Biochemist: Which surface of the target does this binder cover?

Structural biologist: The target is (4S)-4-hydroxy-5-phosphonooxypentane-2,3-dione isomerase, and two helices of the 63-residue minibinder lie across a pair of its helical stretches and their adjoining loops. Every structure and outcome here is computed, with nothing measured at the bench.

Biochemist: The target sequence is: MHVTLVEINVKEDKVEQFVEVFRANHQGSLLEPGNLRFDVLQDESIPTRFYIYEAYVDEAAVAAHKKTPHYLRCVEELEGLMTGPRKKTTFIGLMP

The starting binder is: GETQEELDREEEEDLDEALAMYEESRERYRGDPEADEYIQTEIDMIRERKAVLAARRARAAAQ

Folding the sequences together gives this model.
Amino acid sequence: MHVTLVEINVKEDKVEQFVEVFRANHQGSLLEPGNLRFDVLQDESIPTRFYIYEAYVDEAAVAAHKKTPHYLRCVEELEGLMTGPRKKTTFIGLMP
Amino acid sequence: GETQEELDREEEEDLDEALAMYEESRERYRGDPEADEYIQTEIDMIRERKAVLAARRARAAAQ
């Protein structure tokens, strides 16, 4: 099981746009046969900070996700919304 | 680095993989109209993009 936590920091005036961008990616990701989890989380104290909690059956499923049109549109649309690069941490899913 | 032809070929391969994935998802979610609508929209966009790439390749080959 391949698990990632992605931290995304968003410009103050772009929070609503960020949510709409990720609504589309979330729907598409949940439909992928290899996706096990795709949680879009907002920090309670820092409304511009988000975490994407993702899990996939294996690395091939992650590679397939990154080739989907819904992922590629999401990445493209994010370019103007973020204050800096995404920060990704990967994990082994011991007890998911 | 990469030429336009190389980039297009890579994109076509990725689109074919995505198409196969969406077709598998359509089967898995048979009977779910919201999922079906989403998947069909994505497939239609893939087919449209593939047609653009195919036309570009055909024009390059005709030179």

What happens when Ser25, in the binder's first helix, goes to Asn?

Structural biologist: It is predicted to bind far worse. Ser25 hydrogen bonds to the backbone of target Leu31, and the mutant cannot be placed reliably on the target. A longer amide probably does not fit where the small hydroxyl sits.

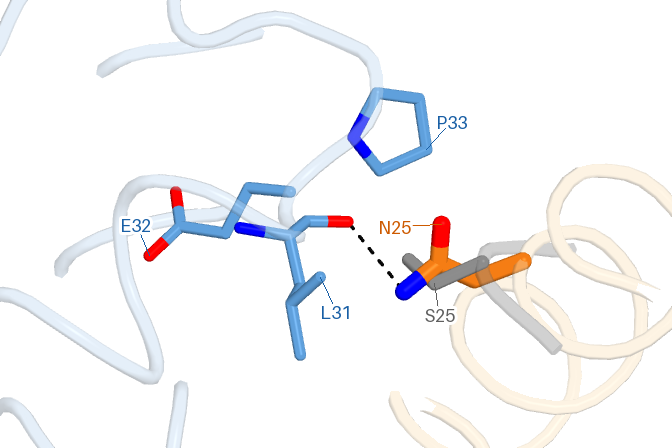
Binder Ser25 to Asn beside target Leu31, Glu32 and Pro33, with the old side chain gray, the new one orange and target residues blue. Throughout, dashed lines are the polar contacts of just the one model drawn; only those that persist from model to model count as bonds in the text.

Biochemist: And Asp14 to Glu with Tyr22 to Glu, in the same helix?

Structural biologist: That pair comes out far behind in the prediction, with no dependable binding mode. In the parent, Asp14 forms a salt bridge with target Lys67, while Tyr22 rests on target Pro69 and His70 and hydrogen bonds to the histidine. Losing the ring is a plausible cause, but the swaps cannot be separated.

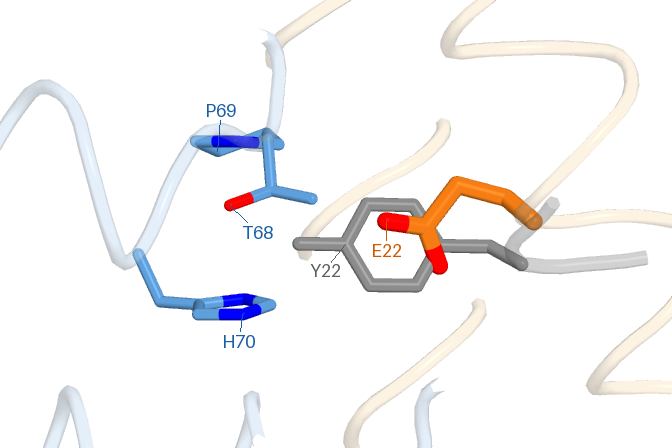
Binder Tyr22 to Glu beside target Thr68, Pro69 and His70.

Biochemist: What about Tyr29 to Val, further along that helix?

Structural biologist: It is a better predicted binder and becomes the parent. Tyr29 lies against target Leu31 and hydrogen bonds to the backbone of target Leu30, whereas valine only grazes Leu31. Other contacts shift: binder Ala18 meets target Pro69, Arg28 replaces Ser25 in bonding to the Leu31 backbone, and Asp14 loses its salt bridge. The gain may come from this resettling.

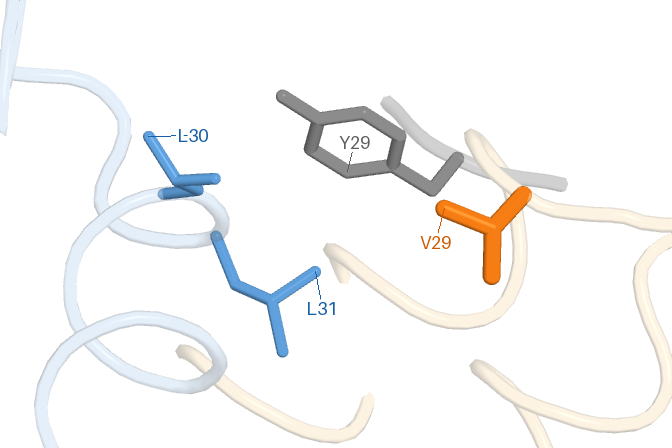
Binder Tyr29 to Val beside target Leu30 and Leu31.

Biochemist: How does Met21 to Lys fare in the first helix?

Structural biologist: It is predicted to destabilize the complex severely. Met21 lies along the target's loop residues Glu32, Pro33 and Thr68, and with lysine the binder's placement becomes uncertain. Despite the nearby glutamate, this spot seems to prefer an uncharged side chain.

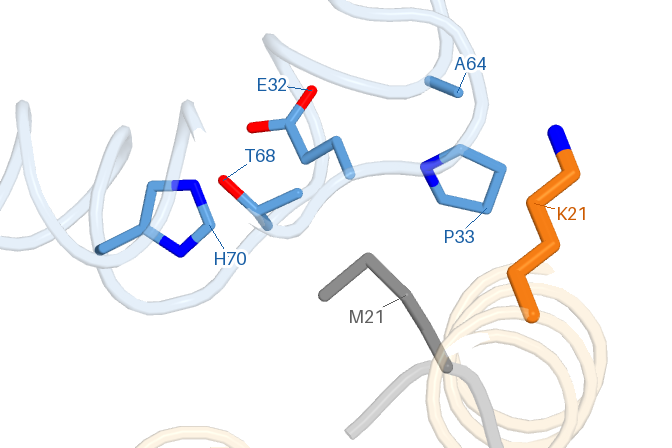
Binder Met21 to Lys with target Glu32, Pro33, Ala64, Thr68 and His70.

Biochemist: Suppose Met21 goes to Leu instead, along with Arg28 to Lys?

Structural biologist: That mutant is a much poorer predicted binder. Leu21 keeps only target Glu32, and Lys28 loses arginine's hydrogen bond to the target backbone. Branched leucine may follow the surface less well than flexible methionine, though either swap could be responsible.

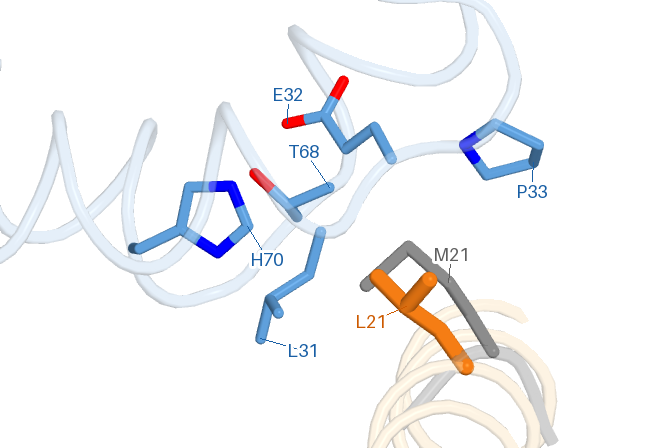
Binder Met21 to Leu with target Leu31, Glu32, Pro33, Thr68 and His70.

Biochemist: In the second helix, what does Tyr38 to Phe do?

Structural biologist: It comes out ahead in the prediction and is carried forward. Tyrosine's hydrogen bonds to the backbone of target Ala24 and Gly28 disappear, but the ring still covers target Gln27, Gly28 and Leu31 and now presses on Ala24. Perhaps those bonds do not repay the cost of stripping water from the hydroxyl.

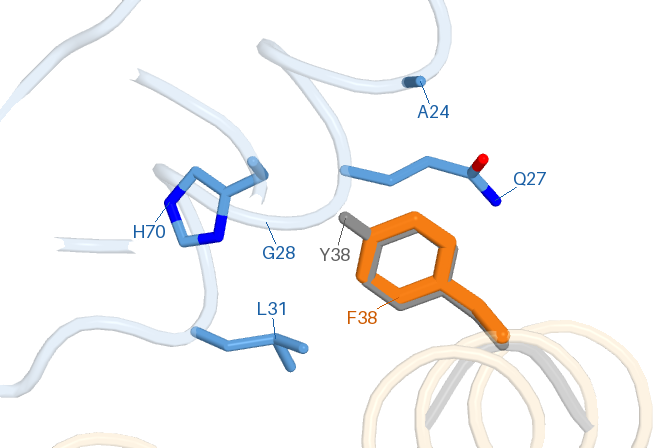
Binder Tyr38 to Phe with target Ala24, Gln27, Gly28, Leu31 and His70.

Biochemist: And its neighbor, Ile39 to Tyr?

Structural biologist: Predicted binding is far worse. Ile39 sits against target Leu31, and the mutant has no trustworthy docked position. The larger ring probably crowds the packing around that leucine.

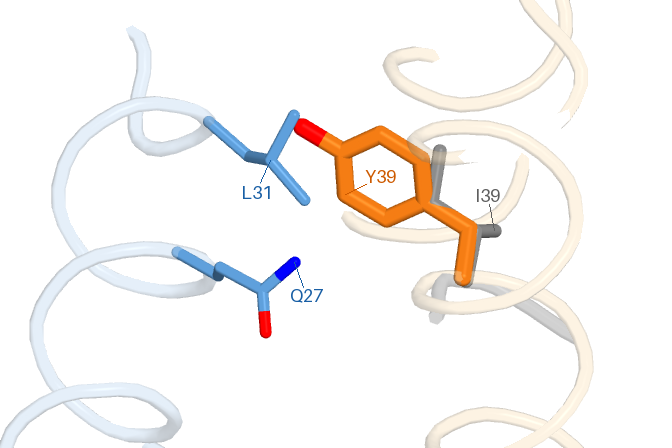
Binder Ile39 to Tyr, laid onto the parent's pose, with target Gln27 and Leu31.

Biochemist: Back in the first helix, what about Ala18 to Trp?

Structural biologist: It falls far behind in the prediction. Alanine touches only target Pro69, while tryptophan also reaches target Lys67 and Thr68 and bonds to the Lys67 backbone. However, binder Glu17 loses its salt bridge to Lys67, and binder Ile46 leaves Pro69. The bulky ring seems to gain its contacts by displacing others.

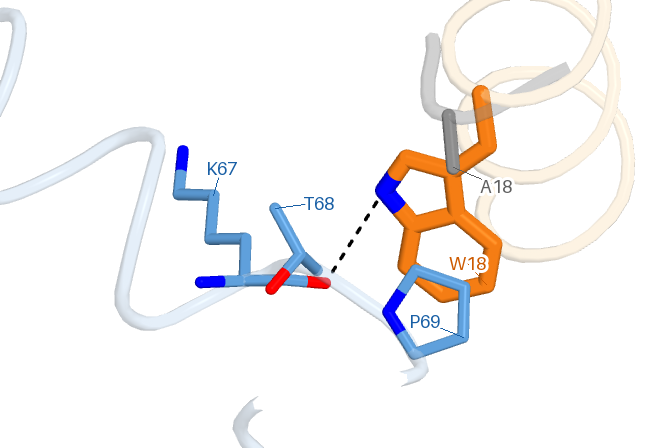
Binder Ala18 to Trp beside target Lys67, Thr68 and Pro69.

Biochemist: What comes of Thr41 to Ser in the second helix?

Structural biologist: The prediction is essentially unchanged, so the parent stays. Neither side chain makes a lasting contact with the target.

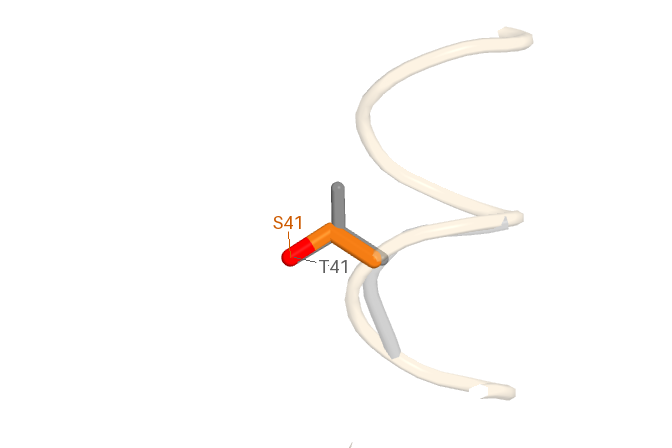
Binder Thr41 to Ser, with no target residue near enough to draw.

Biochemist: And Glu42 to Lys, next door?

Structural biologist: That swap is predicted to destabilize the complex greatly. Glu42 forms a salt bridge with target Arg73, and the mutant finds no convincing fit. Lysine presumably turns attraction into repulsion.

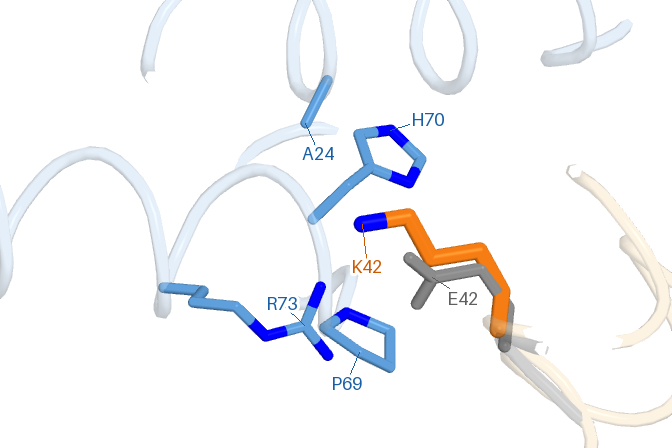
Binder Glu42 to Lys, laid onto the parent's pose, with target Ala24, Pro69, His70 and Arg73.

Biochemist: How about Glu2 to Arg, in the binder's N-terminal loop?

Structural biologist: It comes out about level in the prediction and is not kept. Neither residue engages the target, which likely explains why this charge reversal is tolerated.

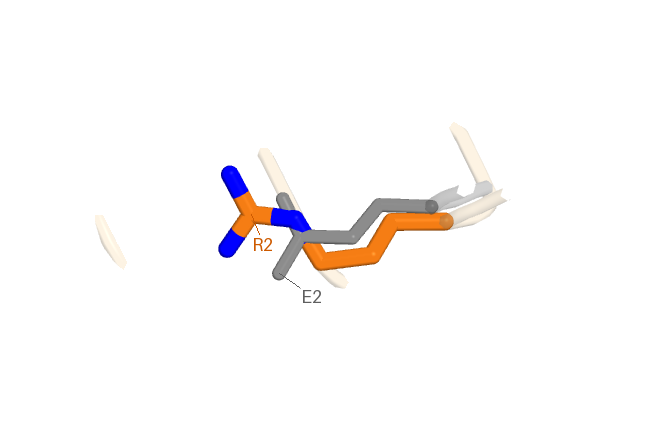
Binder Glu2 to Arg, with no target residue near enough to draw.

Biochemist: What if Phe38 goes back to Tyr while Glu42 goes to Leu?

Structural biologist: The result is a far poorer predicted binder, with no well-defined position on the target. Leucine cannot pair with target Arg73, and the hydroxyl returns to the ring over target Gly28. Earlier parents dock with Tyr38, so I suspect the lost salt bridge, but this mutant does not isolate it.

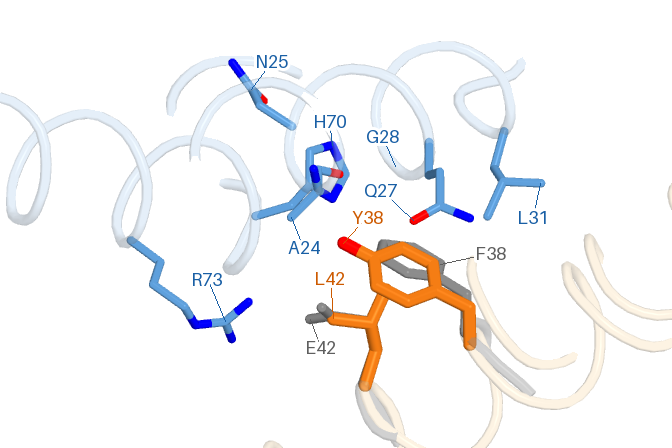
Binder Phe38 to Tyr and Glu42 to Leu, laid onto the parent's pose, with target residues including Ala24, Gly28, Leu31 and Arg73.

Biochemist: And one swap in each helix, Glu17 to Asp with Met45 to Tyr?

Structural biologist: Together they are predicted to stabilize the complex, and both enter the parent. The shorter Asp17 gives up the salt bridge to target Lys67, while Tyr45 lies on target Pro69 in place of methionine's contact with Arg73. Binder Met21 also slips off target Pro33. Aromatic rings often stack well on proline, which may help, but neither swap can be credited alone.

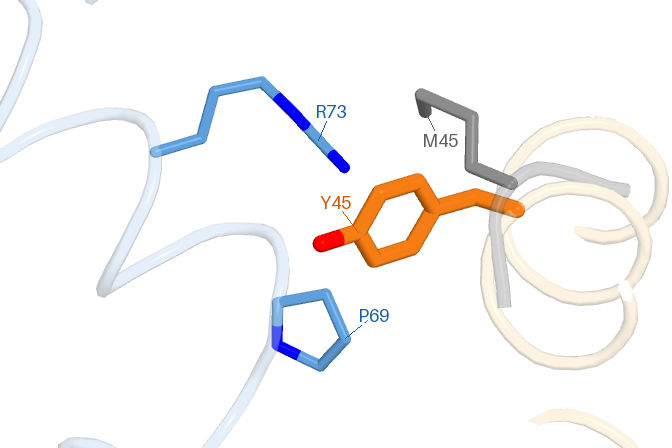
Binder Met45 to Tyr beside target Pro69 and Arg73.

Biochemist: What does Asp14 to His do?

Structural biologist: It is predicted to bind much worse. Both residues touch target Lys67, and binder Met21 even regains target Pro33, so the contacts do not explain the drop. Removing a negative charge near the lysine is one possibility.

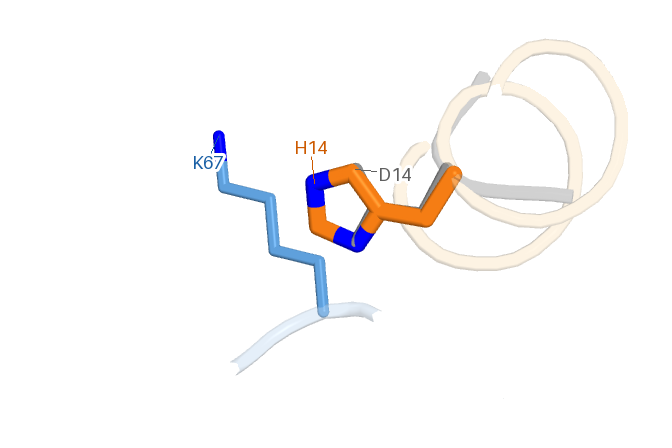
Binder Asp14 to His beside target Lys67.

Biochemist: And Val29 to His?

Structural biologist: This mutant comes out ahead in the prediction and becomes the parent. Histidine settles against target Leu31, which valine hardly reaches. Binder Asp17 gains a salt bridge to target Lys67, and binder Met21 and Glu24 meet target Pro33, although Ala18, Ser25 and Arg28 each lose a contact. Since tyrosine trails valine here, size alone is no explanation; the smaller ring may reach Leu31 while letting the helix sit more favorably.

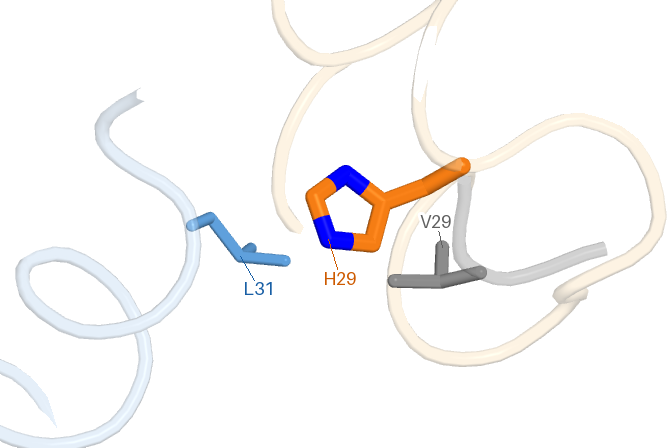
Binder Val29 to His beside target Leu31.

Biochemist: What about Ala18 to Ile with Phe38 to Thr?

Structural biologist: The prediction puts it far behind. Ile18 contacts target Ala64, Lys67 and Thr68, where alanine now only skims the surface, and the Lys67 salt bridge passes from binder Asp17 to Asp14. Thr38 keeps target Leu31 but loses Gln27 and Gly28. Extra bulk at 18, the missing ring at 38, or both could be to blame.

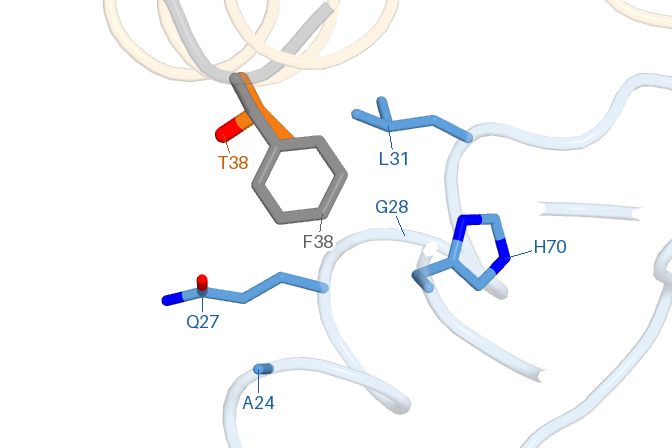
Binder Phe38 to Thr with target Ala24, Gln27, Gly28, Leu31 and His70.

Biochemist: Which design is best overall?

Structural biologist: The one carrying Asp17, His29, Phe38 and Tyr45, which is predicted to bind far better than the start and has a confidently modelled interface. Its sequence is: GETQEELDREEEEDLDDALAMYEESRERHRGDPEADEFIQTEIDYIRERKAVLAARRARAAAQ

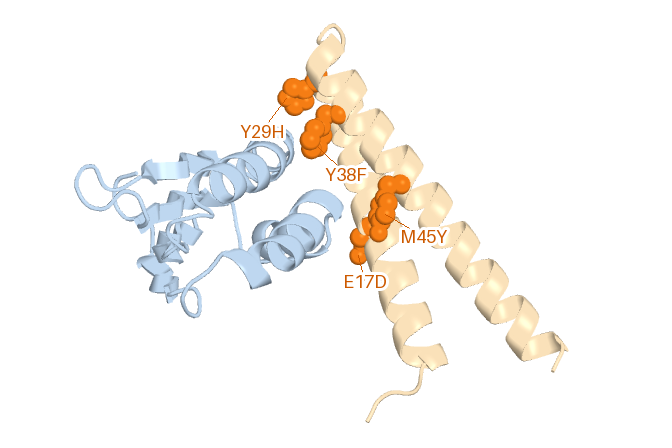
The whole final complex, with the target pale blue, the binder pale orange and side chains that differ from the start as orange spheres.

Biochemist: So what does this target want from a binder?

Structural biologist: The predictions favor close packing around two nonpolar target residues. Leu31 is surrounded by binder His29, Ala35, Phe38 and Ile39, with the small Ser25 bonding to its backbone. Pro69 is covered by binder Tyr22, Tyr45 and Ile46. A flexible Met21 suits the target loop at Glu32 and Pro33, and acidic binder residues suit the positive charges: Asp14 and Asp17 by Lys67, and Glu42 by Arg73.

On the binder, the predictions argue against lysine at 21 or 42, histidine at 14, asparagine at 25 and large rings at 18 or 39, and they prefer the ring at 38 without its hydroxyl. An added contact or hydrogen bond is best judged by what happens to the rest of the interface.